The binder in this study covers a mixed surface on a Sphingomonadaceae peptidase, where strands bearing aromatic and other hydrophobic side chains meet loops rich in charged and polar ones.

The target sequence, which may be one domain of the protein: MKSVNPVIAAGLGAFATPLIAATPVSASDETVETSYFEGRWAFAEETCDRPTNWTFDAGGNFQSQDLTGSWQWTEGRLELNLVDQALDEETGEAGGRFQMEGPVQIAGDDQFSFIIEPDSYILKRC

The starting design, a 66-residue minibinder: MRKKLASAKPKYPKLILWEDENGNYYIELIDEDGESYILPVDGDEKYAKQVYLKYYFEFMFLYNER

Backbone model:
């Protein structure tokens, strides 16, 4: 195993420039109905026809690429419980399981920021 | 022996989340030439998975747009 500092990880350097350099107004519980999130959402620079778009259905199912699972909006926090359905080509093992849970900052009817350490995701409604 | 906690395939770059025998987490990025880059992640497994997903979505966004 080689160990290199994060500066040499070229991917990190490219991704250290945030997709959106937006500063959240403040961590606040803006009240929206659960139906606010339903539908298809894209990252700020992504078009709305990509497999990576985030999809929240009314039945509480989430999908983005091979990540599938559940979502819920409760007391001002968004929670995703996900499984990567892609298989490892070398081992045949299933992908990982993940939880994303945190507050949301609402920016009008068509944009929110999902605040998950170490950063945030900025989503625009499609 | 390290444990593989997550791996994004078949997209380039290949992104792997590892836990070593001491319980330390790191993300390995392998480019299309097979070069490996290591990013240590300071935190618990939940946090390490959150960092992994951040890069997962950033890589998928960047490479799917091309």
């Amino acid at each position: 195993m080689k160990s290199v500092n994060p500066v040499i990880a070229a991917g990190l350097g490219a991704f250290a420039t945030p997709l959106i350099a937006a500063t959240p107004v403040s961590a606040s519980d803006e009240t929206v109905e659960t139906s606010y999130f339903e539908g298809r959402w894209a990252f700020a620079e992504e078009t709305c026809d990509r497999p990576t778009n985030w999809t929240f259905d009314a039945g509480g199912n989430f999908q983005s690429q091979d990540l599938t699972g559940s979502w819920q909006w409760t007391e001002g926090r968004l929670e995703l419980n996900l499984v990567d359905q892609a298989l490892d080509e070398e081992t045949g093992e299933a992908g990982g399981r993940f939880q994303m849970e945190g507050p949301v900052q609402i920016a009008g009817d068509d944009q929110f920021s999902f605040i998950i350490e170490p950063d945030s995701y900025i989503l625009k409604r499609c | 022996m390290r444990k593989k906690l997550a791996s994004a395939k078949p997209k380039y770059p290949k992104l792997i989340l590892w836990e070593d025998e001491n319980g330390n987490y790191y993300i390995e990025l392998i480019d299309e030439d097979g070069e490996s880059y290591i990013l240590p992640v300071d935190g618990d497994e939940k946090y390490a998975k959150q960092v992994y997903l951040k890069y997962y979505f950033e890589f998928m966004f960047l490479y799917n747009e091309r």

All structures and binding changes here come from a prediction model's assessment of each variant, and none is measured.

Problem: Tyr52, on the binder's helix, rests against target Phe98. What does p.Tyr52Ile do?

Solution: It gives a poorer predicted binder than the starting design. Isoleucine still meets target Phe98, but the pose shifts and binder Lys49 loses its hydrogen bond to the backbone of target Arg97. The aromatic ring may help hold the helix in place.

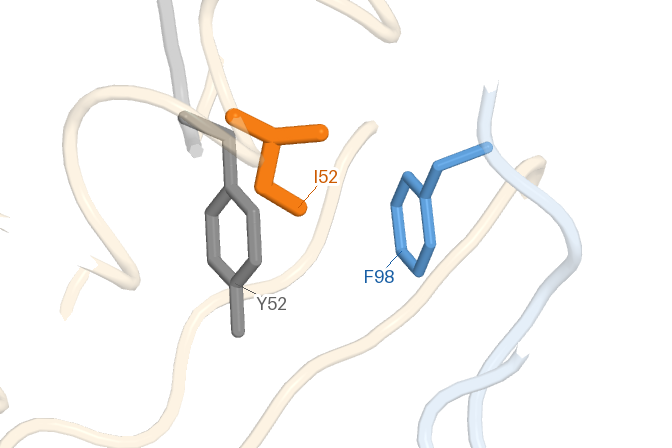
Substitution p.Tyr52Ile beside target Phe98, with the old side chain gray, the new one orange and the target blue. In every panel, a dashed line is a polar contact in that particular model; the description keeps to bonds found in a majority of the models.

Problem: Next along the binder's helix, Leu53 nestles among target Leu67, Phe98 and Met100. How does p.Leu53Glu fare?

Solution: The calculation strongly disfavors it, so the starting design stays. No reliable pose emerges, but a likely cause is the cost of burying a negative charge among hydrophobic side chains.

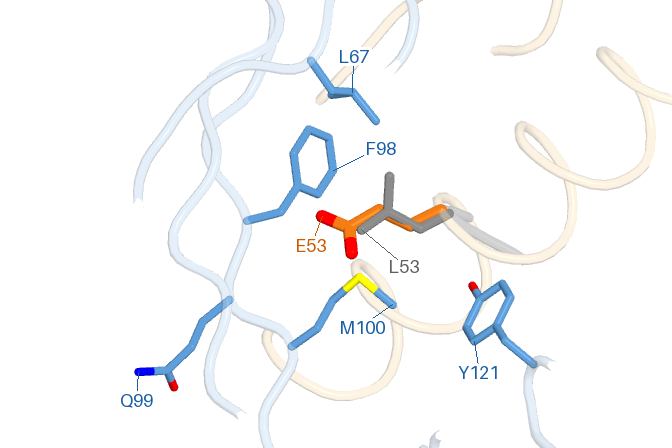
Substitution p.Leu53Glu, overlaid on the earlier pose, with target Leu67, Phe98 and Met100.

Problem: Phe57, a turn further along the binder's helix, contacts target Phe43, Trp54, Leu67 and Tyr121. What follows from p.Phe57Trp?

Solution: The modelled interaction gets stronger, and this becomes the best design so far. Tryptophan keeps those partners, reaches target Thr52 and Met100, and hydrogen-bonds to target Ser64. The pose shifts, and binder Tyr56 gains a hydrogen bond to the backbone of target Asp66. This pocket seems to suit an aromatic ring that carries a polar group.

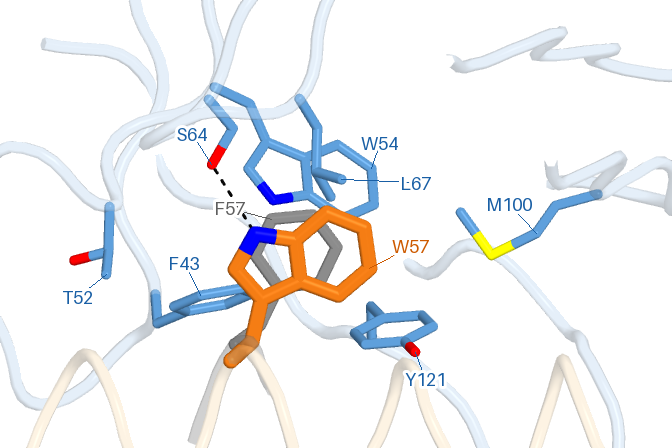
Substitution p.Phe57Trp among target Phe43, Trp54, Ser64 and Tyr121.

Problem: Val51 of the binder's helix touches target Pro118. Does p.Val51Ile make a difference?

Solution: Predicted binding stays about level with the best design so far, and valine is retained. Isoleucine touches the same proline, so its extra carbon apparently adds little.

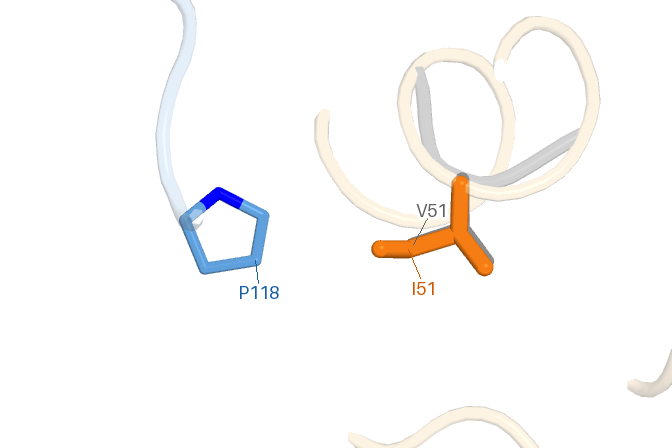
Substitution p.Val51Ile next to target Pro118.

Problem: The binder's loop residue Glu65 pairs with target Arg50 in the starting design, but now has no steady partner. What happens with the charge reversal p.Glu65Lys?

Solution: The calculation is largely indifferent, and the substitution is left out. Lysine finds no lasting contact either, which may be why charge matters little here.

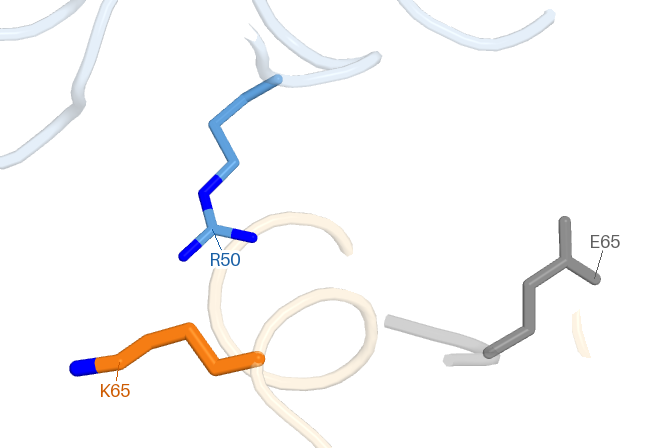
Substitution p.Glu65Lys near target Arg50, with the old binder overlaid on the new pose.

Problem: Ala6, on the binder's first strand, lies against target Phe98. How does the interface respond to p.Ala6Trp?

Solution: The substitution is predicted to weaken binding, so alanine stays. The pose moves and tryptophan makes no consistent target contact, suggesting that it is too large for the space alanine occupies.

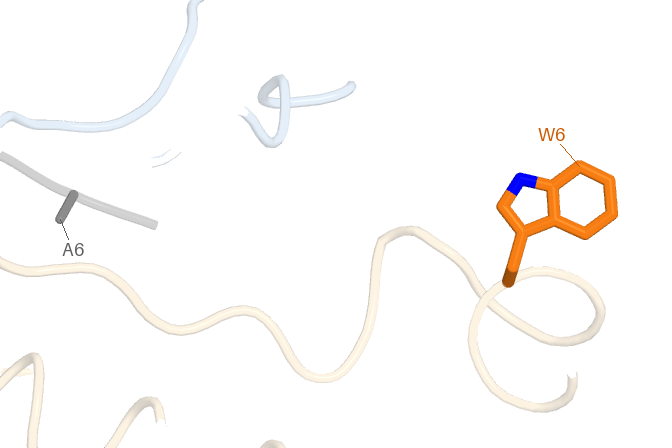
Substitution p.Ala6Trp, with the old binder overlaid on the new pose and no target residue close enough to draw.

Problem: Ser7, on the same binder strand, hydrogen-bonds to target Asp88. What is the effect of p.Ser7Lys?

Solution: The modelled interaction hardly changes, and serine is kept. Lysine only grazes target Asp84, Asp88 and Glu89. Loose attraction to this acidic patch may offset the lost hydrogen bond.

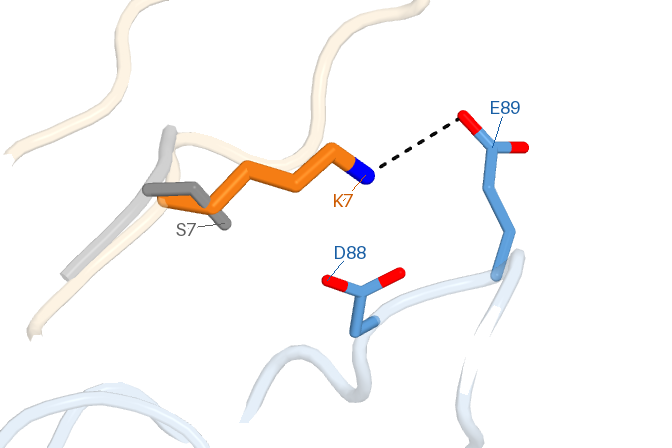
Substitution p.Ser7Lys beside target Asp88 and Glu89.

Problem: Lys46 of the binder's helix just brushes target Gln99. Where does p.Lys46Ser lead?

Solution: It leads to a comparable predicted binder, which is not carried forward. Serine has no stable target contact, while binder Gln50 moves its hydrogen bond from the backbone of target Glu117 to that of Gln99. The lysine's glancing contact seems dispensable.

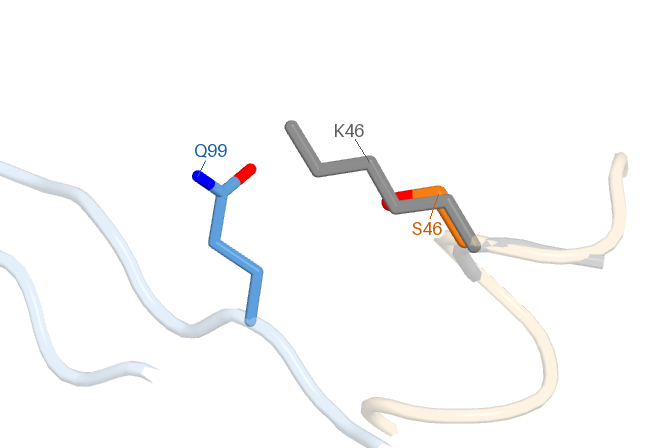
Substitution p.Lys46Ser near target Gln99.

Problem: Asn64, in the binder's tail, leans on target Pro51. What comes of p.Asn64Thr?

Solution: The calculation shows no clear preference, so asparagine remains. Threonine skims target Arg50 and Gln65, and binder Phe61 picks up contacts with that arginine. Small gains and losses may cancel.

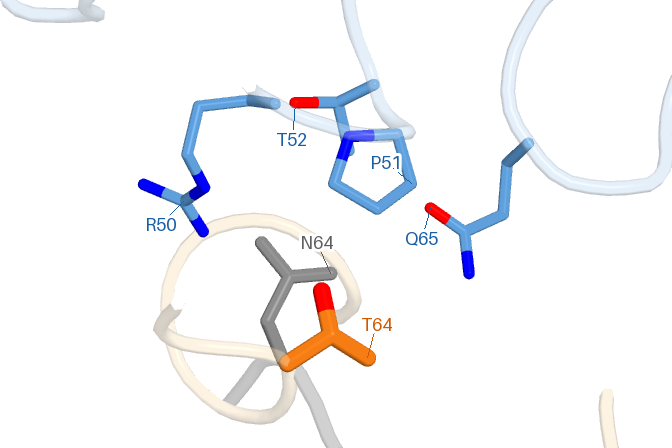
Substitution p.Asn64Thr with target Arg50, Pro51 and Gln65.

Problem: In the current pose, binder Leu53 presses against target Phe98 and Met100. What does p.Leu53Pro do?

Solution: It makes a far poorer predicted binder and is dropped. Proline still contacts both residues, but binder Lys49 loses its bond to target Arg97, and binder Tyr47 leaves target Glu117 and Pro118. Proline lacks the backbone NH needed for helical hydrogen bonding, so it probably distorts this stretch.

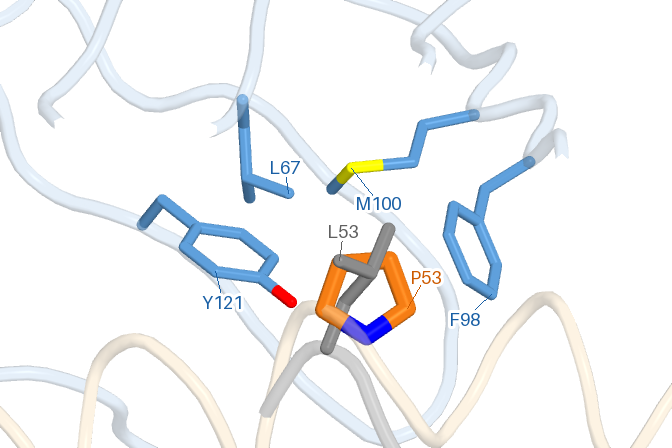
Substitution p.Leu53Pro among target Leu67, Phe98 and Met100.

Problem: Tyr47 of the binder's helix lies along target Glu117 and Pro118. How does removing its hydroxyl with p.Tyr47Phe play out?

Solution: Predicted binding is essentially unchanged, and tyrosine stays. Phenylalanine keeps both contacts, so the hydroxyl appears to contribute little.

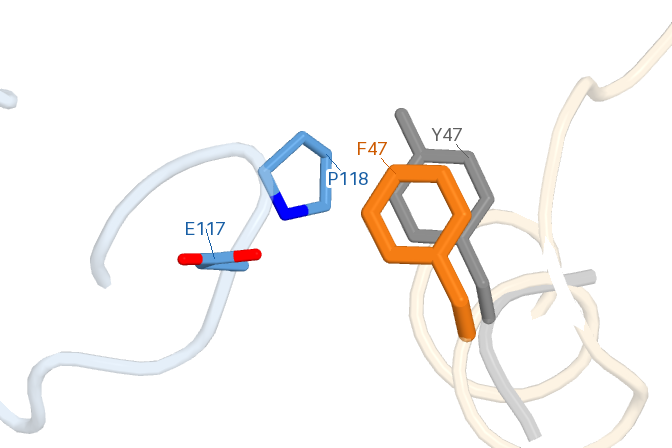
Substitution p.Tyr47Phe beside target Glu117 and Pro118.

Problem: Binder Trp57 sits among target Phe43, Thr52, Trp54, Leu67, Met100 and Tyr121, and hydrogen-bonds to target Ser64. What happens with p.Trp57Tyr?

Solution: The two designs are about equally favored by the calculation, and tryptophan is retained. Tyrosine gives up target Met100 but hydrogen-bonds to target Trp54 and Ser64. Since tyrosine is the original phenylalanine plus a hydroxyl, this supports the idea that the pocket rewards a ring able to form hydrogen bonds.

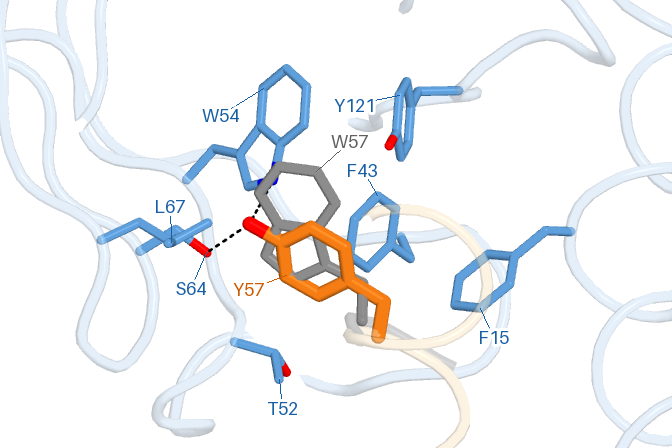
Substitution p.Trp57Tyr among target Phe43, Trp54, Ser64 and Tyr121.

Problem: Glu58 of the binder's helix rests against target Gly11 and Leu12. How does the charge reversal p.Glu58Lys fare?

Solution: It is predicted to strengthen binding and joins Trp57 in the best design so far. Lysine hydrogen-bonds to the backbone of target Gly11 and lies against target Ile20. Binder Pro13, Leu29 and Tyr37 also gain contacts near the target's N-terminus, while some with target Glu117 and Pro118 fade. Unlike glutamate, lysine can donate a hydrogen bond to a backbone carbonyl, which may help settle the target's N-terminal helix against the binder.

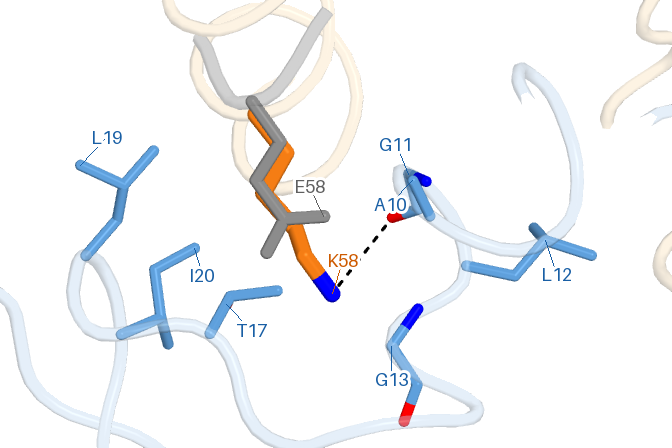
Substitution p.Glu58Lys with target Gly11, Leu12 and Ile20.

Problem: Binder Tyr47 now makes only faint contact with target Glu117 and Pro118. What does p.Tyr47Lys change?

Solution: The modelled interaction is about as strong as before, and the substitution is set aside. Lysine hydrogen-bonds to the backbone of target Glu117, but such a bond at the rim may do little more than replace one to water.

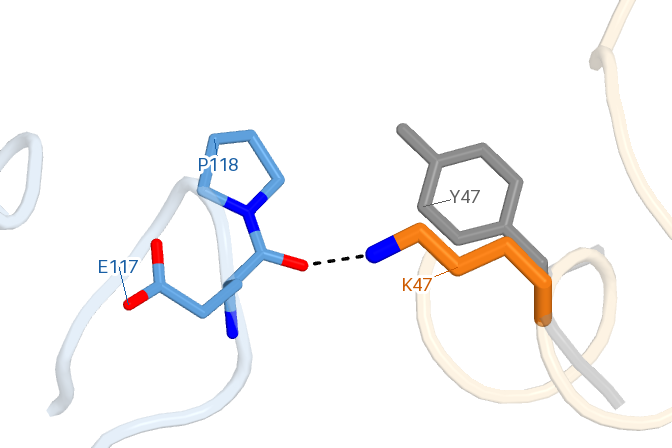
Substitution p.Tyr47Lys near target Glu117 and Pro118.

Problem: Lys49 of the binder's helix hydrogen-bonds to the backbone of target Arg97 and lies across target Phe98. What is the result of p.Lys49Ile?

Solution: The modelled interaction gets much weaker, so lysine stays. Isoleucine still touches target Phe98, but its side chain cannot form the hydrogen bond, and binder Leu53 loses contact with target Leu67. The lysine probably acts as a tether that positions the helix.

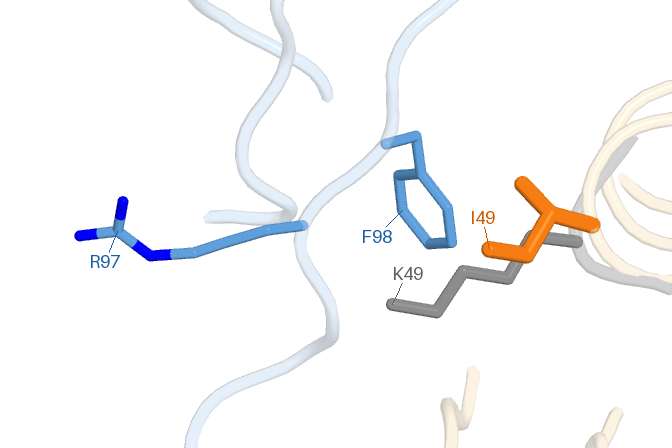
Substitution p.Lys49Ile beside target Arg97 and Phe98.

Problem: Binder Leu53 contacts target Leu67, Phe98 and Met100 in the best design so far. How does p.Leu53Met compare?

Solution: It is disfavored by the calculation and is not kept. Methionine meets the same partners, so the contacts alone do not explain the loss. Leucine's branched, less flexible shape may fit better.

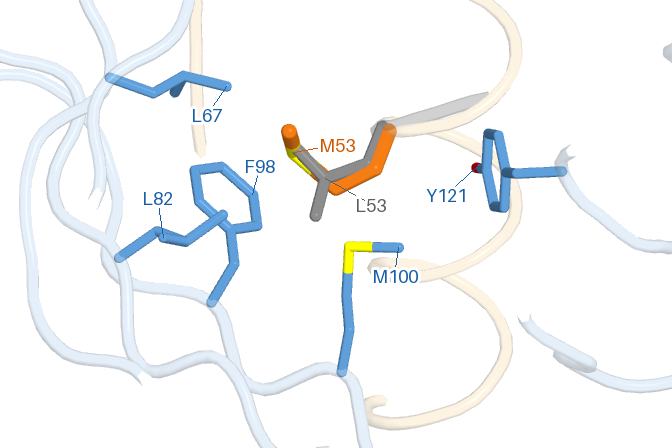
Substitution p.Leu53Met among target Leu67, Phe98 and Met100.

Problem: Binder Lys46 still only grazes target Gln99. What follows from p.Lys46Arg?

Solution: This design is a poorer predicted binder, and lysine remains. Arginine forms a hydrogen bond to target Gln99, and binder Asp31 gains contact with target Asn5. These contacts leave the decline unexplained.

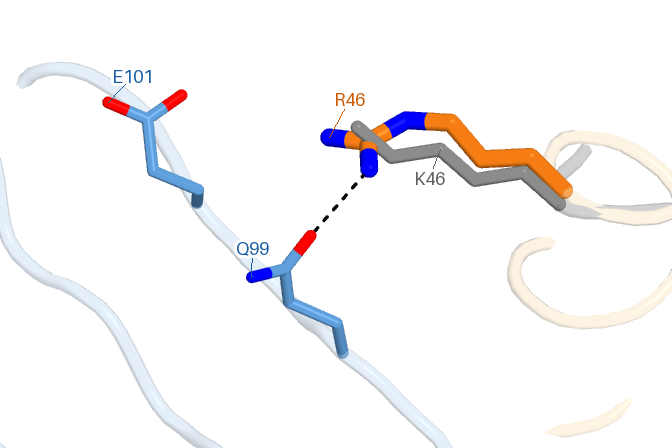
Substitution p.Lys46Arg near target Gln99 and Glu101.

The best design overall is p.Phe57Trp/p.Glu58Lys, a far better predicted binder than the start, with a confidently modelled interface.

Its sequence: MRKKLASAKPKYPKLILWEDENGNYYIELIDEDGESYILPVDGDEKYAKQVYLKYYWKFMFLYNER

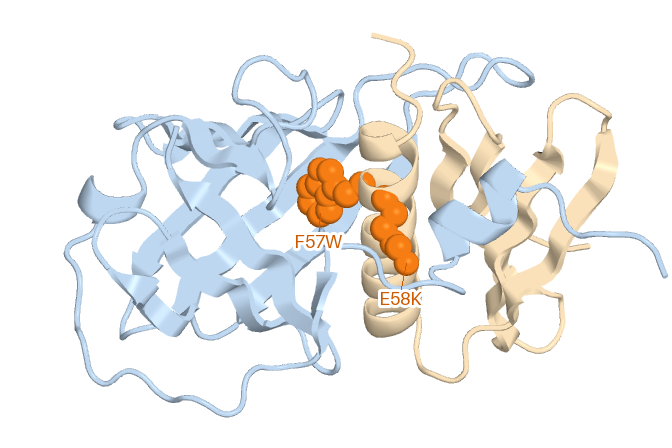
The final complex, with the target pale blue, the binder pale orange and the p.Phe57Trp/p.Glu58Lys side chains as orange spheres.

For this target, the predictions favor a binder whose helix carries the interface through positions 49, 52, 53, 57 and 58. Position 57 suits an aromatic side chain that can hydrogen-bond to target Ser64, with tryptophan and tyrosine about equal. Lysine is preferred over isoleucine at 49 and over glutamate at 58, and in both places it reaches the target's backbone. Leucine is the best of the residues tried at 53, facing target Leu67, Phe98 and Met100. Beside that same phenylalanine, the calculation prefers tyrosine to isoleucine at binder position 52 and a small alanine at position 6.

Binder positions 7, 47, 51, 64 and 65 tolerate the substitutions tried, with no clear predicted gain. The calculations argue most strongly against glutamate or proline at 53 and against trading the lysine at 49 for isoleucine. They also disfavor tryptophan at 6, methionine at 53 and arginine at 46, so keeping the same partners, or even adding a hydrogen bond, does not guarantee that predicted binding holds up.